# Editing a nanobody against a rhodanese-related sulfurtransferase

The target was a rhodanese-related sulfurtransferase from Bacillota, possibly just one domain of the protein.

Target sequence: MSLDFISSKEVLKYIQQGDSVVIDIRDRKSYREGHIPGALSMPFDDFDENAPVLSGYGTIILCCERGATSLLLGRRLSRKGLRVLSIGGGMEAWRGPVV

Starting nanobody: QVQLQESGGGLVQAGGSLRLSCAASERTDSIYAMGWFRQGPGKEREFAAAILWDVGLTYYADSVKGRFTISRDNDKNTVYLQMNSLKPDDTAVYYCAARDKETVFRLSRPENYDYWGQGTQVTVSS

In silico complex, binder last:
């Protein structure tokens, strides 16, 4: 069973609609070196599945470096009832703005 | 090749407002993002605001957030910068910039923008 992957254009549409958050699960160094504007840093290695921010949005968009790690976490979060999407190819495939 | 022309600059008292316009010479379907940069006396060109053309997402430098609003008119190939609550530190030449490539780019880096206008002077007196 595969998690839903979305493209850079789809991510931007979700952000524009205002009910989605991008969660960057790469390490904090990678986040500081460049991330999707508005993304929150929640590294996979110390990820808190109960963080209140996760319940504040209709859709959670996970971002890792290449996509594989976000798939694993996405499945765990989806079993908790959260609507989770993953950026296909991770930050390596990102085609849009960074800050 | 896209050519950009700014207008709307001028002299204004602190606390006042100005609206800048930037018209693109070619169809906006080849433009991915447009933005405004500014260069004060003796300073490096710095990011002020940007908009992603198709989706309409906007971004601002911290120094102007809440005071400046970038917007676009899809039909007129034009972006606007509404500048409110102006301060003397906002004095600068304001440049319109555009990017036509849908690839990763840093919003605040001038070298990530492919086309530039000639600039319009904004002077805010105390």
């Amino acid at each position: 069973m595969s998690l839903d992957f979305i493209s850079s254009k789809e991510v931007l549409k979700y952000i524009q609609q205002g009910d989605s958050v991008v969660i960057d699960i790469r390490d904090r160094k990678s986040y500081r070196e460049g991330h999707i504007p508005g993304a929150l840093s929640m590294p996979f290695d110390d990820f808190d599945e109960n963080a209140p921010v996760l319940s504040g949005y209709g859709t959670i968009i996970l971002c890792c470096e290449r996509g594989a790690t976000s798939l694993l976490l996405g499945r765990r979060l989806s079993r908790k009832g959260l609507r989770v999407l993953s950026i296909g190819g991770g930050m390596e495939a990102w085609r849009g703005p960074v800050v | 090749q896209v050519q950009l022309q700014e207008s709307g600059g001028g002299l204004v008292q602190a606390g006042g407002s100005l609206r800048l316009s930037c018209a693109a010479s070619e169809r906006t379907d080849s433009i991915y993002a447009m933005g405004w940069f500014r260069q004060g006396p003796g300073k490096e060109r710095e990011f002020a605001a940007a908009i992603l053309w198709d989706v309409g997402l906007t971004y601002y430098a911290d120094s102007v957030k809440g005071r400046f609003t970038i917007s676009r008119d899809n039909d007129k190939n034009t972006v606007y910068l509404q500048m409110n609550s102006l301060k003397p530190d906002d004095t600068a030449v304001y440049y319109c910039a555009a990017r036509d490539k849908e690839t990763v780019f840093r919003l605040s880096r001038p070298e990530n923008y492919d086309y530039w206008g000639q600039g319009t002077q904004v002077t805010v007196s105390s």

The site had two neighboring parts. A target helix presented K9, L12, K13, I15 and Q16, mainly to the nanobody's CDR2. The target's tail, W94 to V99, lay mainly against CDR3, with E33, G34 and P37 alongside. Residues are numbered sequentially along each chain, without an antibody numbering scheme.

Every structure and every change in binding here was computed, not measured. In each round, a script edited the best design so far, called the working design, and the variant was compared with it.

## Round 1: R106F/N112D

R106F/N112D increased predicted affinity. In CDR3, R106 had hydrogen-bonded to the target's E33 backbone and touched V98. Phenylalanine gave up that bond but lay against G34, V98 and V99, a largely nonpolar surface suited to a ring. Its binder neighbor L107 also gained contact with the target's P37 and V99. Position 112 had no lasting target contact either way, though its contribution was not tested separately. Both edits entered the working design.

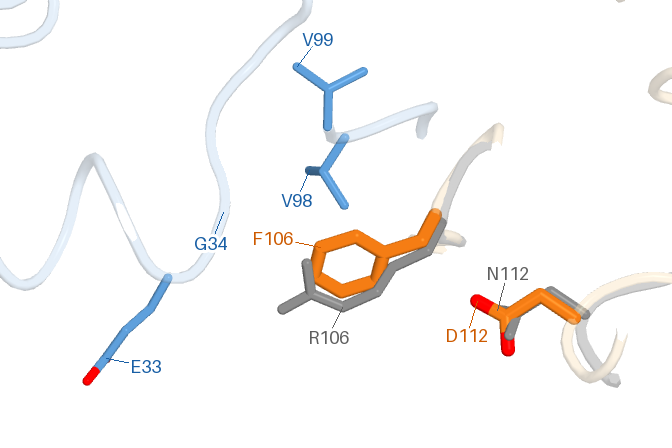
R106F/N112D near target E33, G34, V98 and V99, with old side chains in gray, new ones in orange and target residues in blue. Throughout, dashed lines are the polar contacts of just the one model drawn; the description keeps to bonds found in a majority of the models.

## Round 2: V55A/F106W

V55A/F106W was predicted to weaken binding. V55 in CDR2 had rested on the target helix at L12, K13 and Q16, whereas alanine only grazed L12 and Q16. Tryptophan at 106 kept the phenylalanine's contacts and added target E33, so lost helix packing seems the likelier cause. Neither edit was kept.

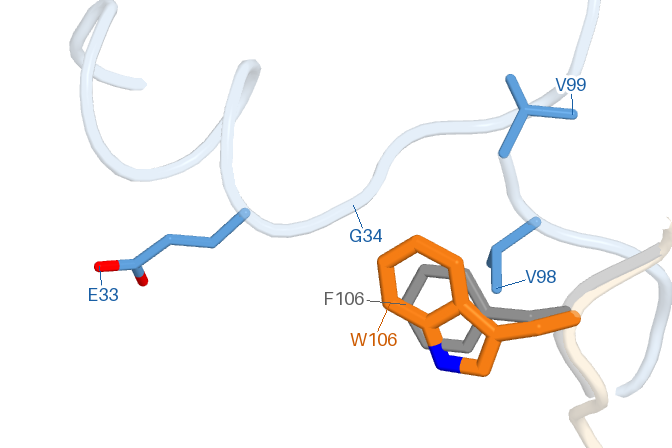
F106W beside target E33, G34, V98 and V99.

## Round 3: L52R/Y59S

With L52R/Y59S, predicted affinity fell sharply. The binder's L52 had bridged target L12 and P97, and its Y59 had leaned on P37. The variant could not be placed reliably, so its contacts are unknown. A charge between nonpolar residues and the loss of a ring could each have hurt. The pair was discarded.

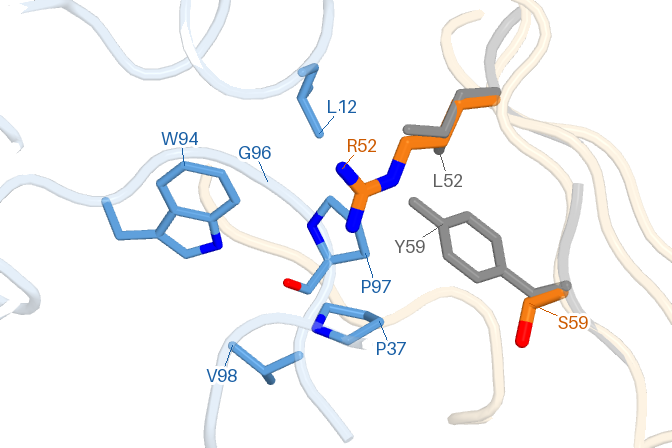
L52R/Y59S laid onto the earlier design's pose, near target L12, P37 and P97.

## Round 4: V104Q/F106L

V104Q/F106L left predicted affinity about the same. Valine at CDR3 position 104 had touched only target V98. Glutamine also reached W94 and hydrogen-bonded to the M91 and W94 backbones. Meanwhile, leucine at 106 kept only V98, and the binder's L107 lost P37. Gains and losses may have canceled, and the working design stayed as it was.

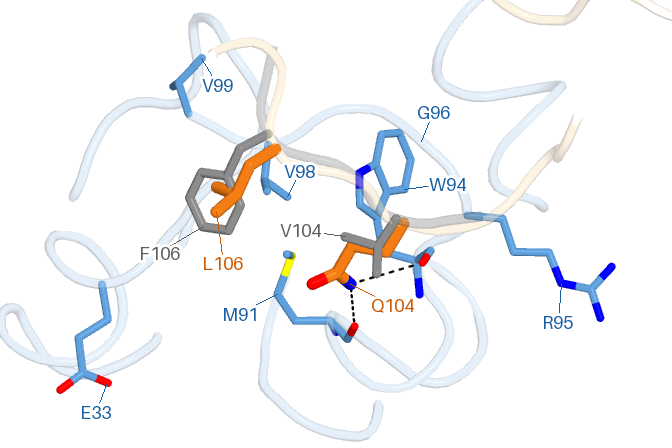
V104Q/F106L with target M91, W94, V98 and V99.

## Round 5: Y32R/L107F

Y32R/L107F was predicted to destabilize the complex greatly. Y32 in CDR1 had brushed target L12 and R95 to P97, while arginine made no lasting contact. Phenylalanine at 107 preserved the backbone hydrogen bond to target V98 but lost V99. CDR2 contacts shifted too, with L57 leaving the target's L12 and Q16 for P37, perhaps because the bulkier ring altered the fit. Both edits were dropped.

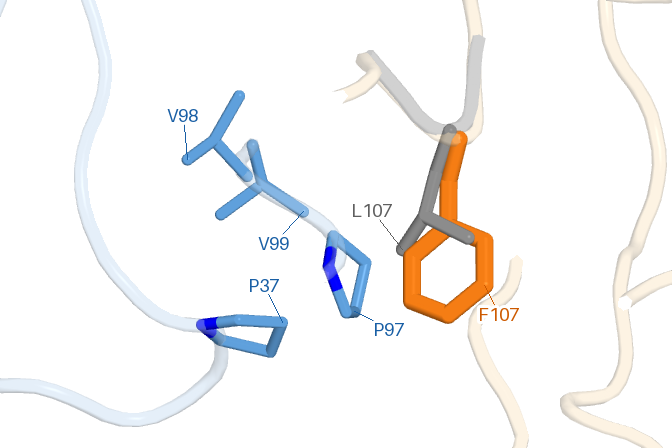
L107F among target P37, P97, V98 and V99.

## Round 6: L57V/E102D

Predicted affinity decreased with L57V/E102D. L57 in CDR2 had covered target L12, I15 and Q16. The shorter valine reached only Q16, adding a backbone hydrogen bond there, while the binder's V55 lost that residue. In CDR3, shortening E102 to aspartate moved its salt bridge from target K9 to R95. Both edits thus reduced contact with the helix, and neither was retained.

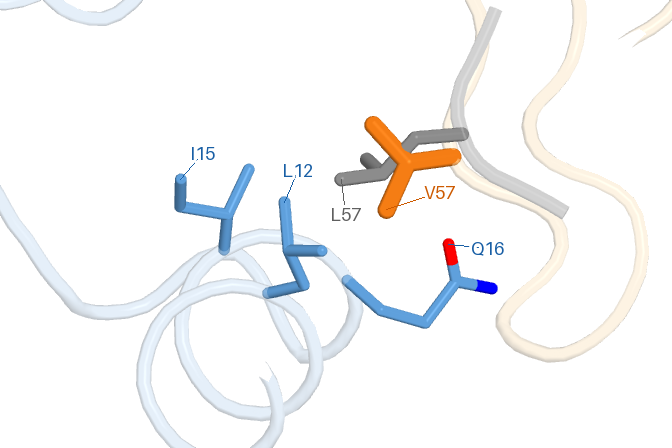
L57V facing target L12, I15 and Q16.

## Round 7: Y59F/F105A

Y59F/F105A was predicted to weaken binding severely. F105 in CDR3 had laid its ring on target G96 and P97 while its backbone hydrogen-bonded to G96 and V98. Alanine removed that ring, whereas Y59F removed only a hydroxyl from the residue touching target P37. F105A is the stronger suspect, but no reliable pose emerged to check this. The variant was set aside.

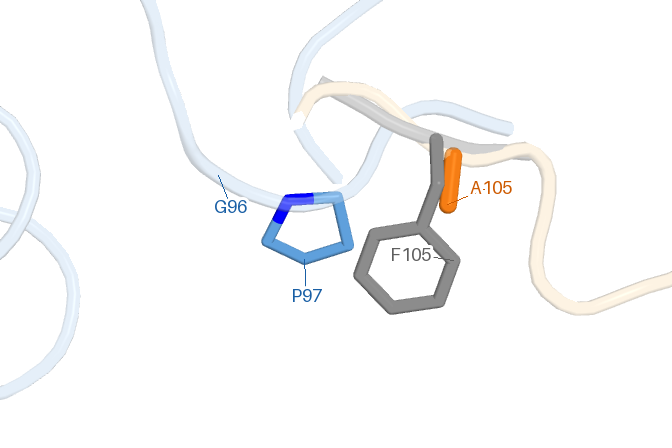
F105A next to target G96 and P97.

## Round 8: V104M/S108E

V104M/S108E was predicted to stabilize the complex. Methionine at 104 kept valine's contact with target V98 and extended to W94, where a flexible, sulfur-containing side chain can fit against the aromatic ring. The binder's L107 lost target P37. Position 108 made no persistent target contact before or after, so the added packing is the visible explanation, although glutamate may have contributed. Both edits joined the working design.

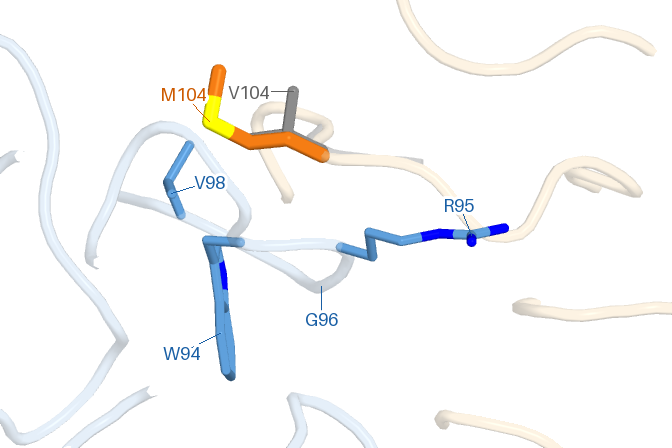
V104M with target W94, R95, G96 and V98.

## Round 9: Y32M/L57A

A large decrease in predicted affinity followed Y32M/L57A. In the updated working design, Y32 hydrogen-bonded to the target's R95 backbone, but methionine merely skimmed R95 and G96. Alanine at 57 left target L12 and I15 and hardly reached Q16, and the binder's F106 lost V99. With contacts thinned on both helix and tail, the pair was rejected.

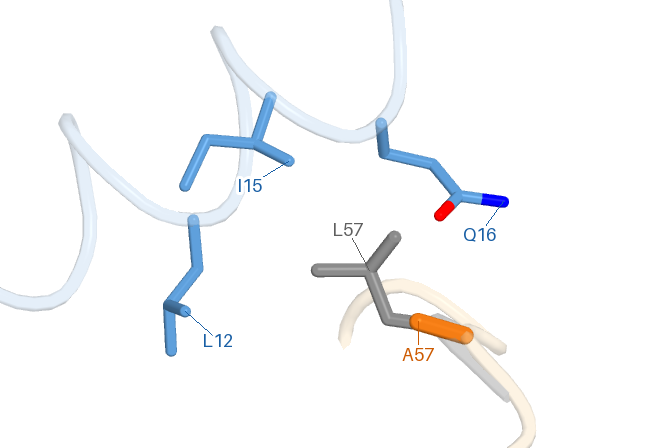
L57A opposite target L12, I15 and Q16.

## Round 10: L57M/F105V

L57M/F105V lowered predicted affinity substantially. Methionine at 57 kept target I15 but traded L12 and Q16 for P37. Valine at 105 retained both backbone hydrogen bonds and the P97 contact, yet no longer covered target G96. The binder's Y32 also lost its bond to R95. Both replacements were hydrophobic, which suggests that shape mattered too. Neither was carried forward.

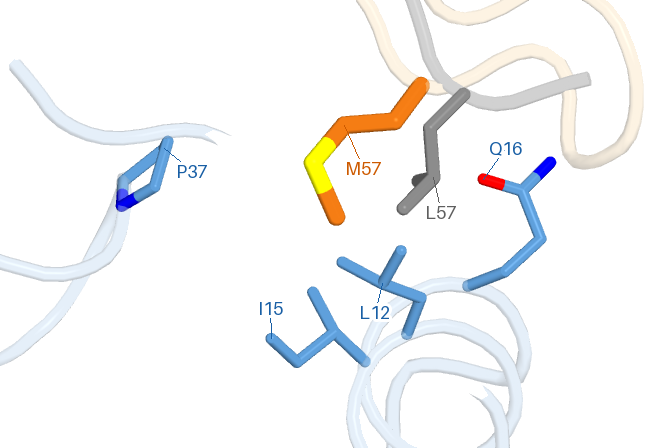
L57M near target L12, I15, Q16 and P37.

## Round 11: T103D/F106Y

T103D/F106Y made little difference to predicted affinity. CDR3 position 103 only brushed target R95 and G96, whether threonine or aspartate. Tyrosine at 106 hydrogen-bonded to the target's E33 backbone and kept V98, but lost G34 and V99. This looked like an even trade of packing for a polar contact, and the working design was unchanged.

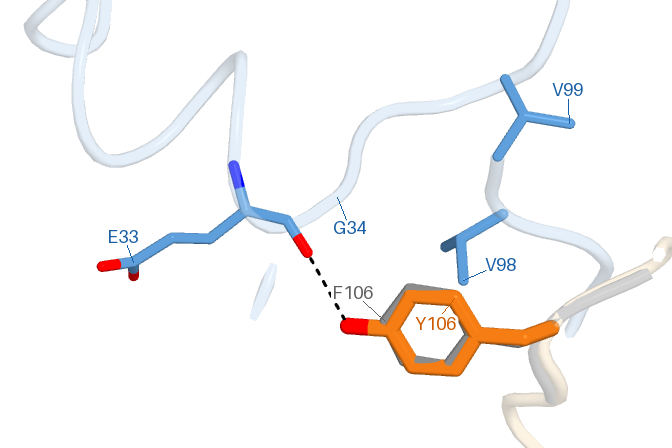
F106Y beside target E33, G34, V98 and V99.

## Round 12: L57Q/T103W

L57Q/T103W was predicted to weaken binding markedly. Glutamine at 57 still touched target I15 and Q16 and hydrogen-bonded to the Q16 backbone, but it lost L12, a poor partner for a polar amide. Tryptophan at 103 settled against target R95, while the binder's E102 lost its salt bridge to K9. The new contacts apparently did not compensate, and both edits were dropped.

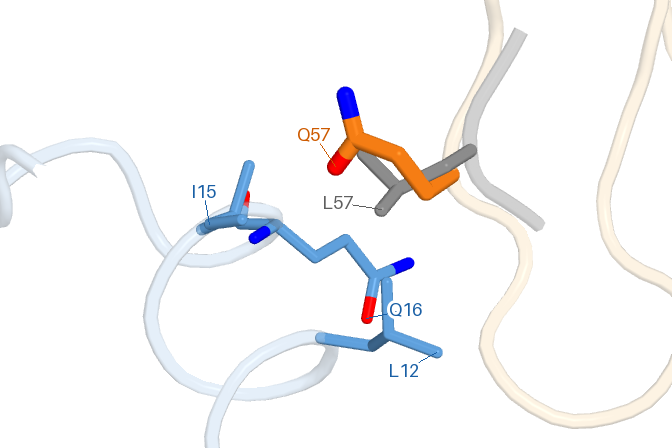
L57Q facing target L12, I15 and Q16.

## Round 13: Y32I/T103N

Y32I/T103N decreased predicted affinity. Isoleucine at 32, which has no polar side-chain group, lost tyrosine's hydrogen bond to target R95 and found no lasting contact. Asparagine at 103 grazed target R95 and G96 just as threonine had, pointing to position 32 as the likelier cause. The pair was not kept.

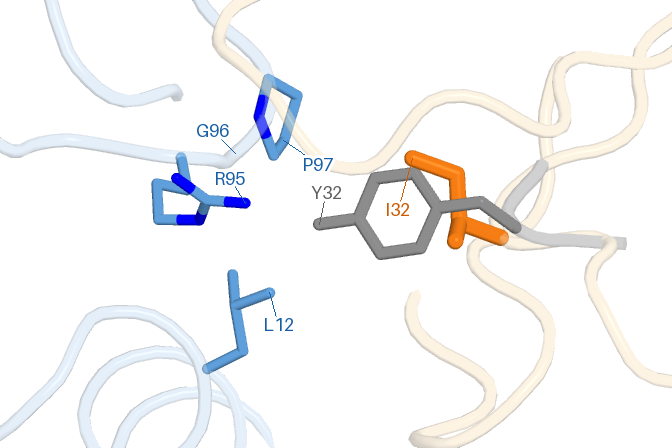
Y32I near target L12, R95, G96 and P97.

## Round 14: Y32D/F106D

Predicted affinity dropped steeply with Y32D/F106D. Aspartate at 32 lost the bond to target R95, and aspartate at 106 left G34 and only skimmed V98 and V99. A short, charged side chain covers nonpolar surface poorly, and at 106 it might also be repelled by the target's E33. Both edits were discarded.

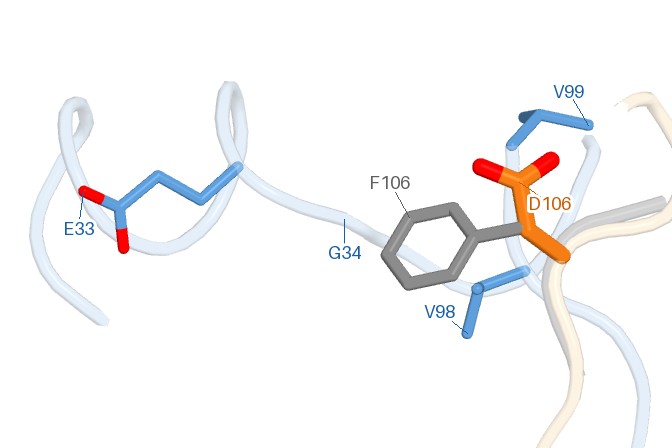
F106D with target E33, G34, V98 and V99.

## Round 15: L57V/F105M

L57V/F105M was predicted to destabilize the complex considerably. Valine at 57 again touched only target Q16. Methionine at 105 kept the backbone hydrogen bonds but lost the packing on target G96 and P97, which may need a broad, flat ring. The salt bridge to target K9 passed from the binder's E102 to D54, and L107 lost V99. The working design stood.

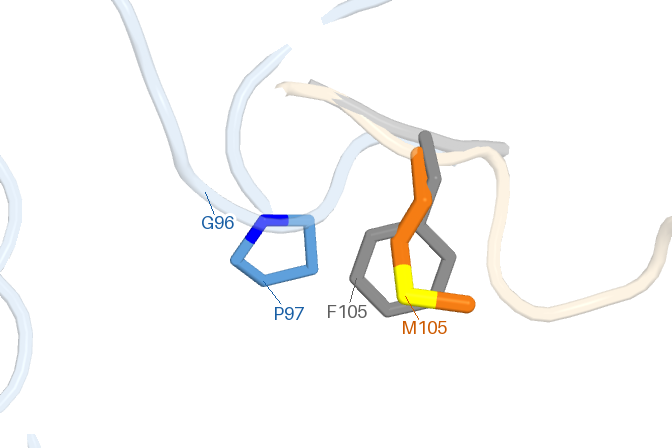
F105M next to target G96 and P97.

## Round 16: Y32R/F105H

Y32R/F105H brought a large fall in predicted affinity. Arginine at 32 lost the bond to target R95 and made no stable contact. Histidine at 105, a smaller and more polar ring, kept the backbone bonds and target P97 but not the packing on G96. The binder's L57 and F106 also slipped off target L12 and V99, respectively. Neither edit was retained.

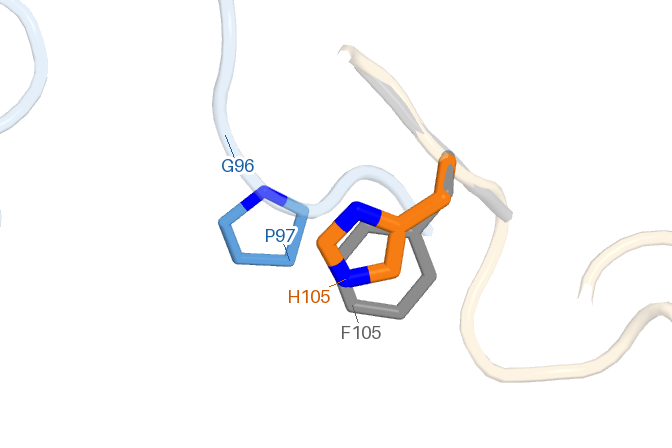
F105H beside target G96 and P97.

## Round 17: Y32K/Y59L

Y32K/Y59L was predicted to weaken binding. Lysine at 32 failed to replace tyrosine's bond to target R95, while leucine at 59 still touched P37. The losses spread further, as the binder's V55, E102 and F106 parted from target Q16, K9 and V99, respectively. One or both tyrosines may help seat the loops. The pair was rejected.

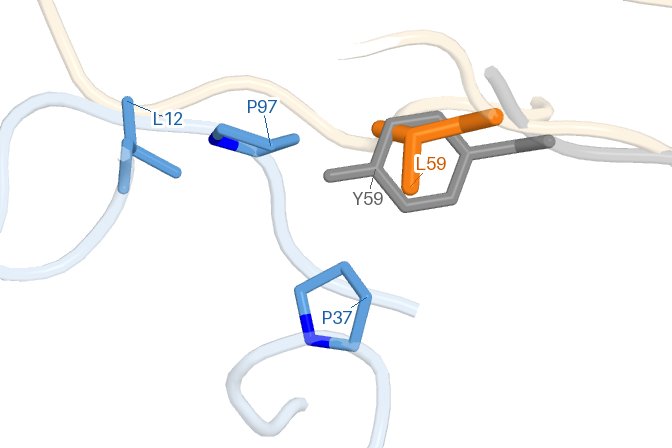
Y59L near target L12, P37 and P97.

## Round 18: Y32A/M104Y

With Y32A/M104Y, predicted affinity decreased sharply. Alanine at 32 lost the hydrogen bond to target R95, while tyrosine at 104 touched target W94 and V98 as methionine had. That one lost bond does not readily explain so large a drop. Both edits were left behind.

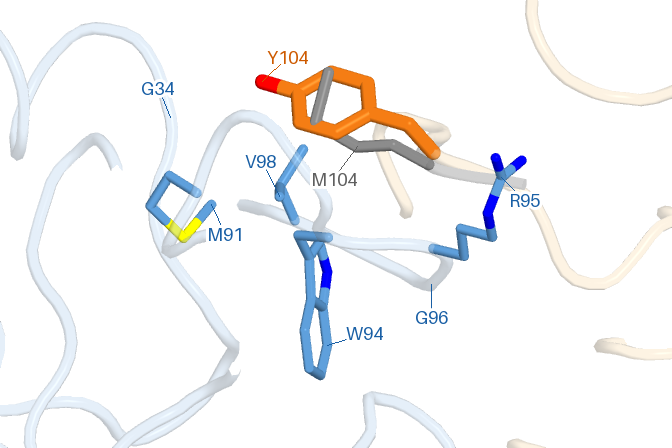
M104Y among target M91, W94, G96 and V98.

## Round 19: Y32Q/Y59L

Y32Q/Y59L reduced predicted affinity. Glutamine at 32 preserved the hydrogen bond to target R95, and leucine at 59 kept P37. On the helix, however, the binder's V55 lost Q16, L57 lost L12, and D54 replaced E102 as K9's partner. Keeping the bond at 32 was not enough in this pairing, so the tyrosine rings themselves may matter. The variant was not adopted.

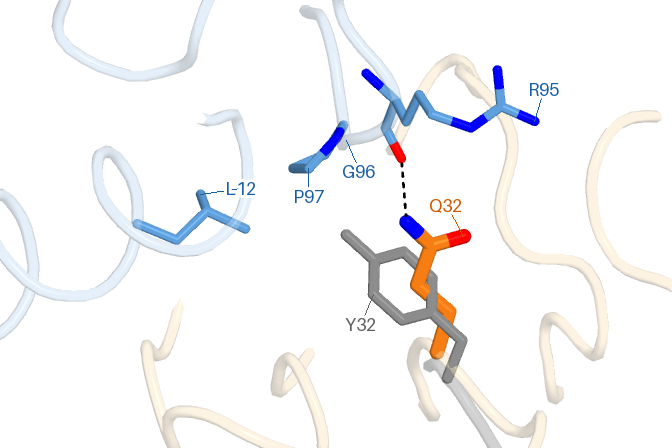
Y32Q near target L12, R95, G96 and P97.

## The final design

The best design came from round 8 and carried V104M/R106F/S108E/N112D. It had a confidently modelled interface and higher predicted affinity than the starting nanobody.

Final sequence: QVQLQESGGGLVQAGGSLRLSCAASERTDSIYAMGWFRQGPGKEREFAAAILWDVGLTYYADSVKGRFTISRDNDKNTVYLQMNSLKPDDTAVYYCAARDKETMFFLERPEDYDYWGQGTQVTVSS

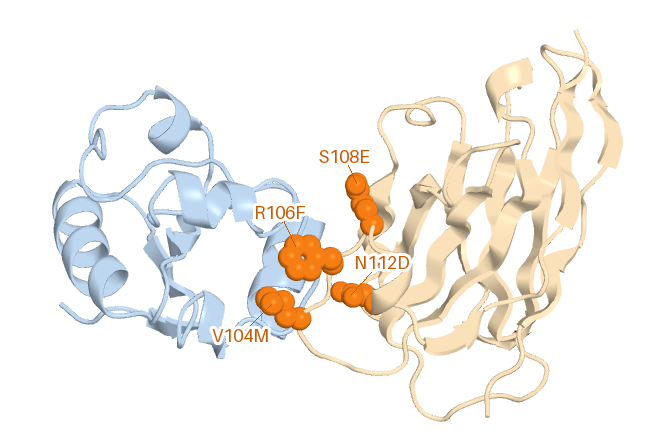
The final complex, with the target in pale blue, the binder in pale orange and side chains that differ from the start as orange spheres.

## What this target wants from a binder

Edits always came in pairs, so preferences at single positions are inferences. Along the target's tail, the predictions favor a CDR3 whose backbone pairs with G96 and V98 through F105 and L107, with phenylalanine at 105 covering G96 and P97. They favor a longer side chain at 104 that reaches target W94, such as methionine, and a sizeable uncharged one at 106 over V98. Phenylalanine served best there, though tyrosine and leucine appeared in variants that broke even.

On the helix, the predictions favor the binder's aliphatic L52, V55 and L57 around target L12, with E102 reaching K9. They also favor keeping Y32 by the target's R95 backbone and Y59 on P37.

The changes to avoid are shrinking the CDR2 side chains, putting charge against nonpolar patches, and replacing Y32, L57 or F105. Every variant that altered one of those three had lower predicted affinity, even when it kept or added hydrogen bonds.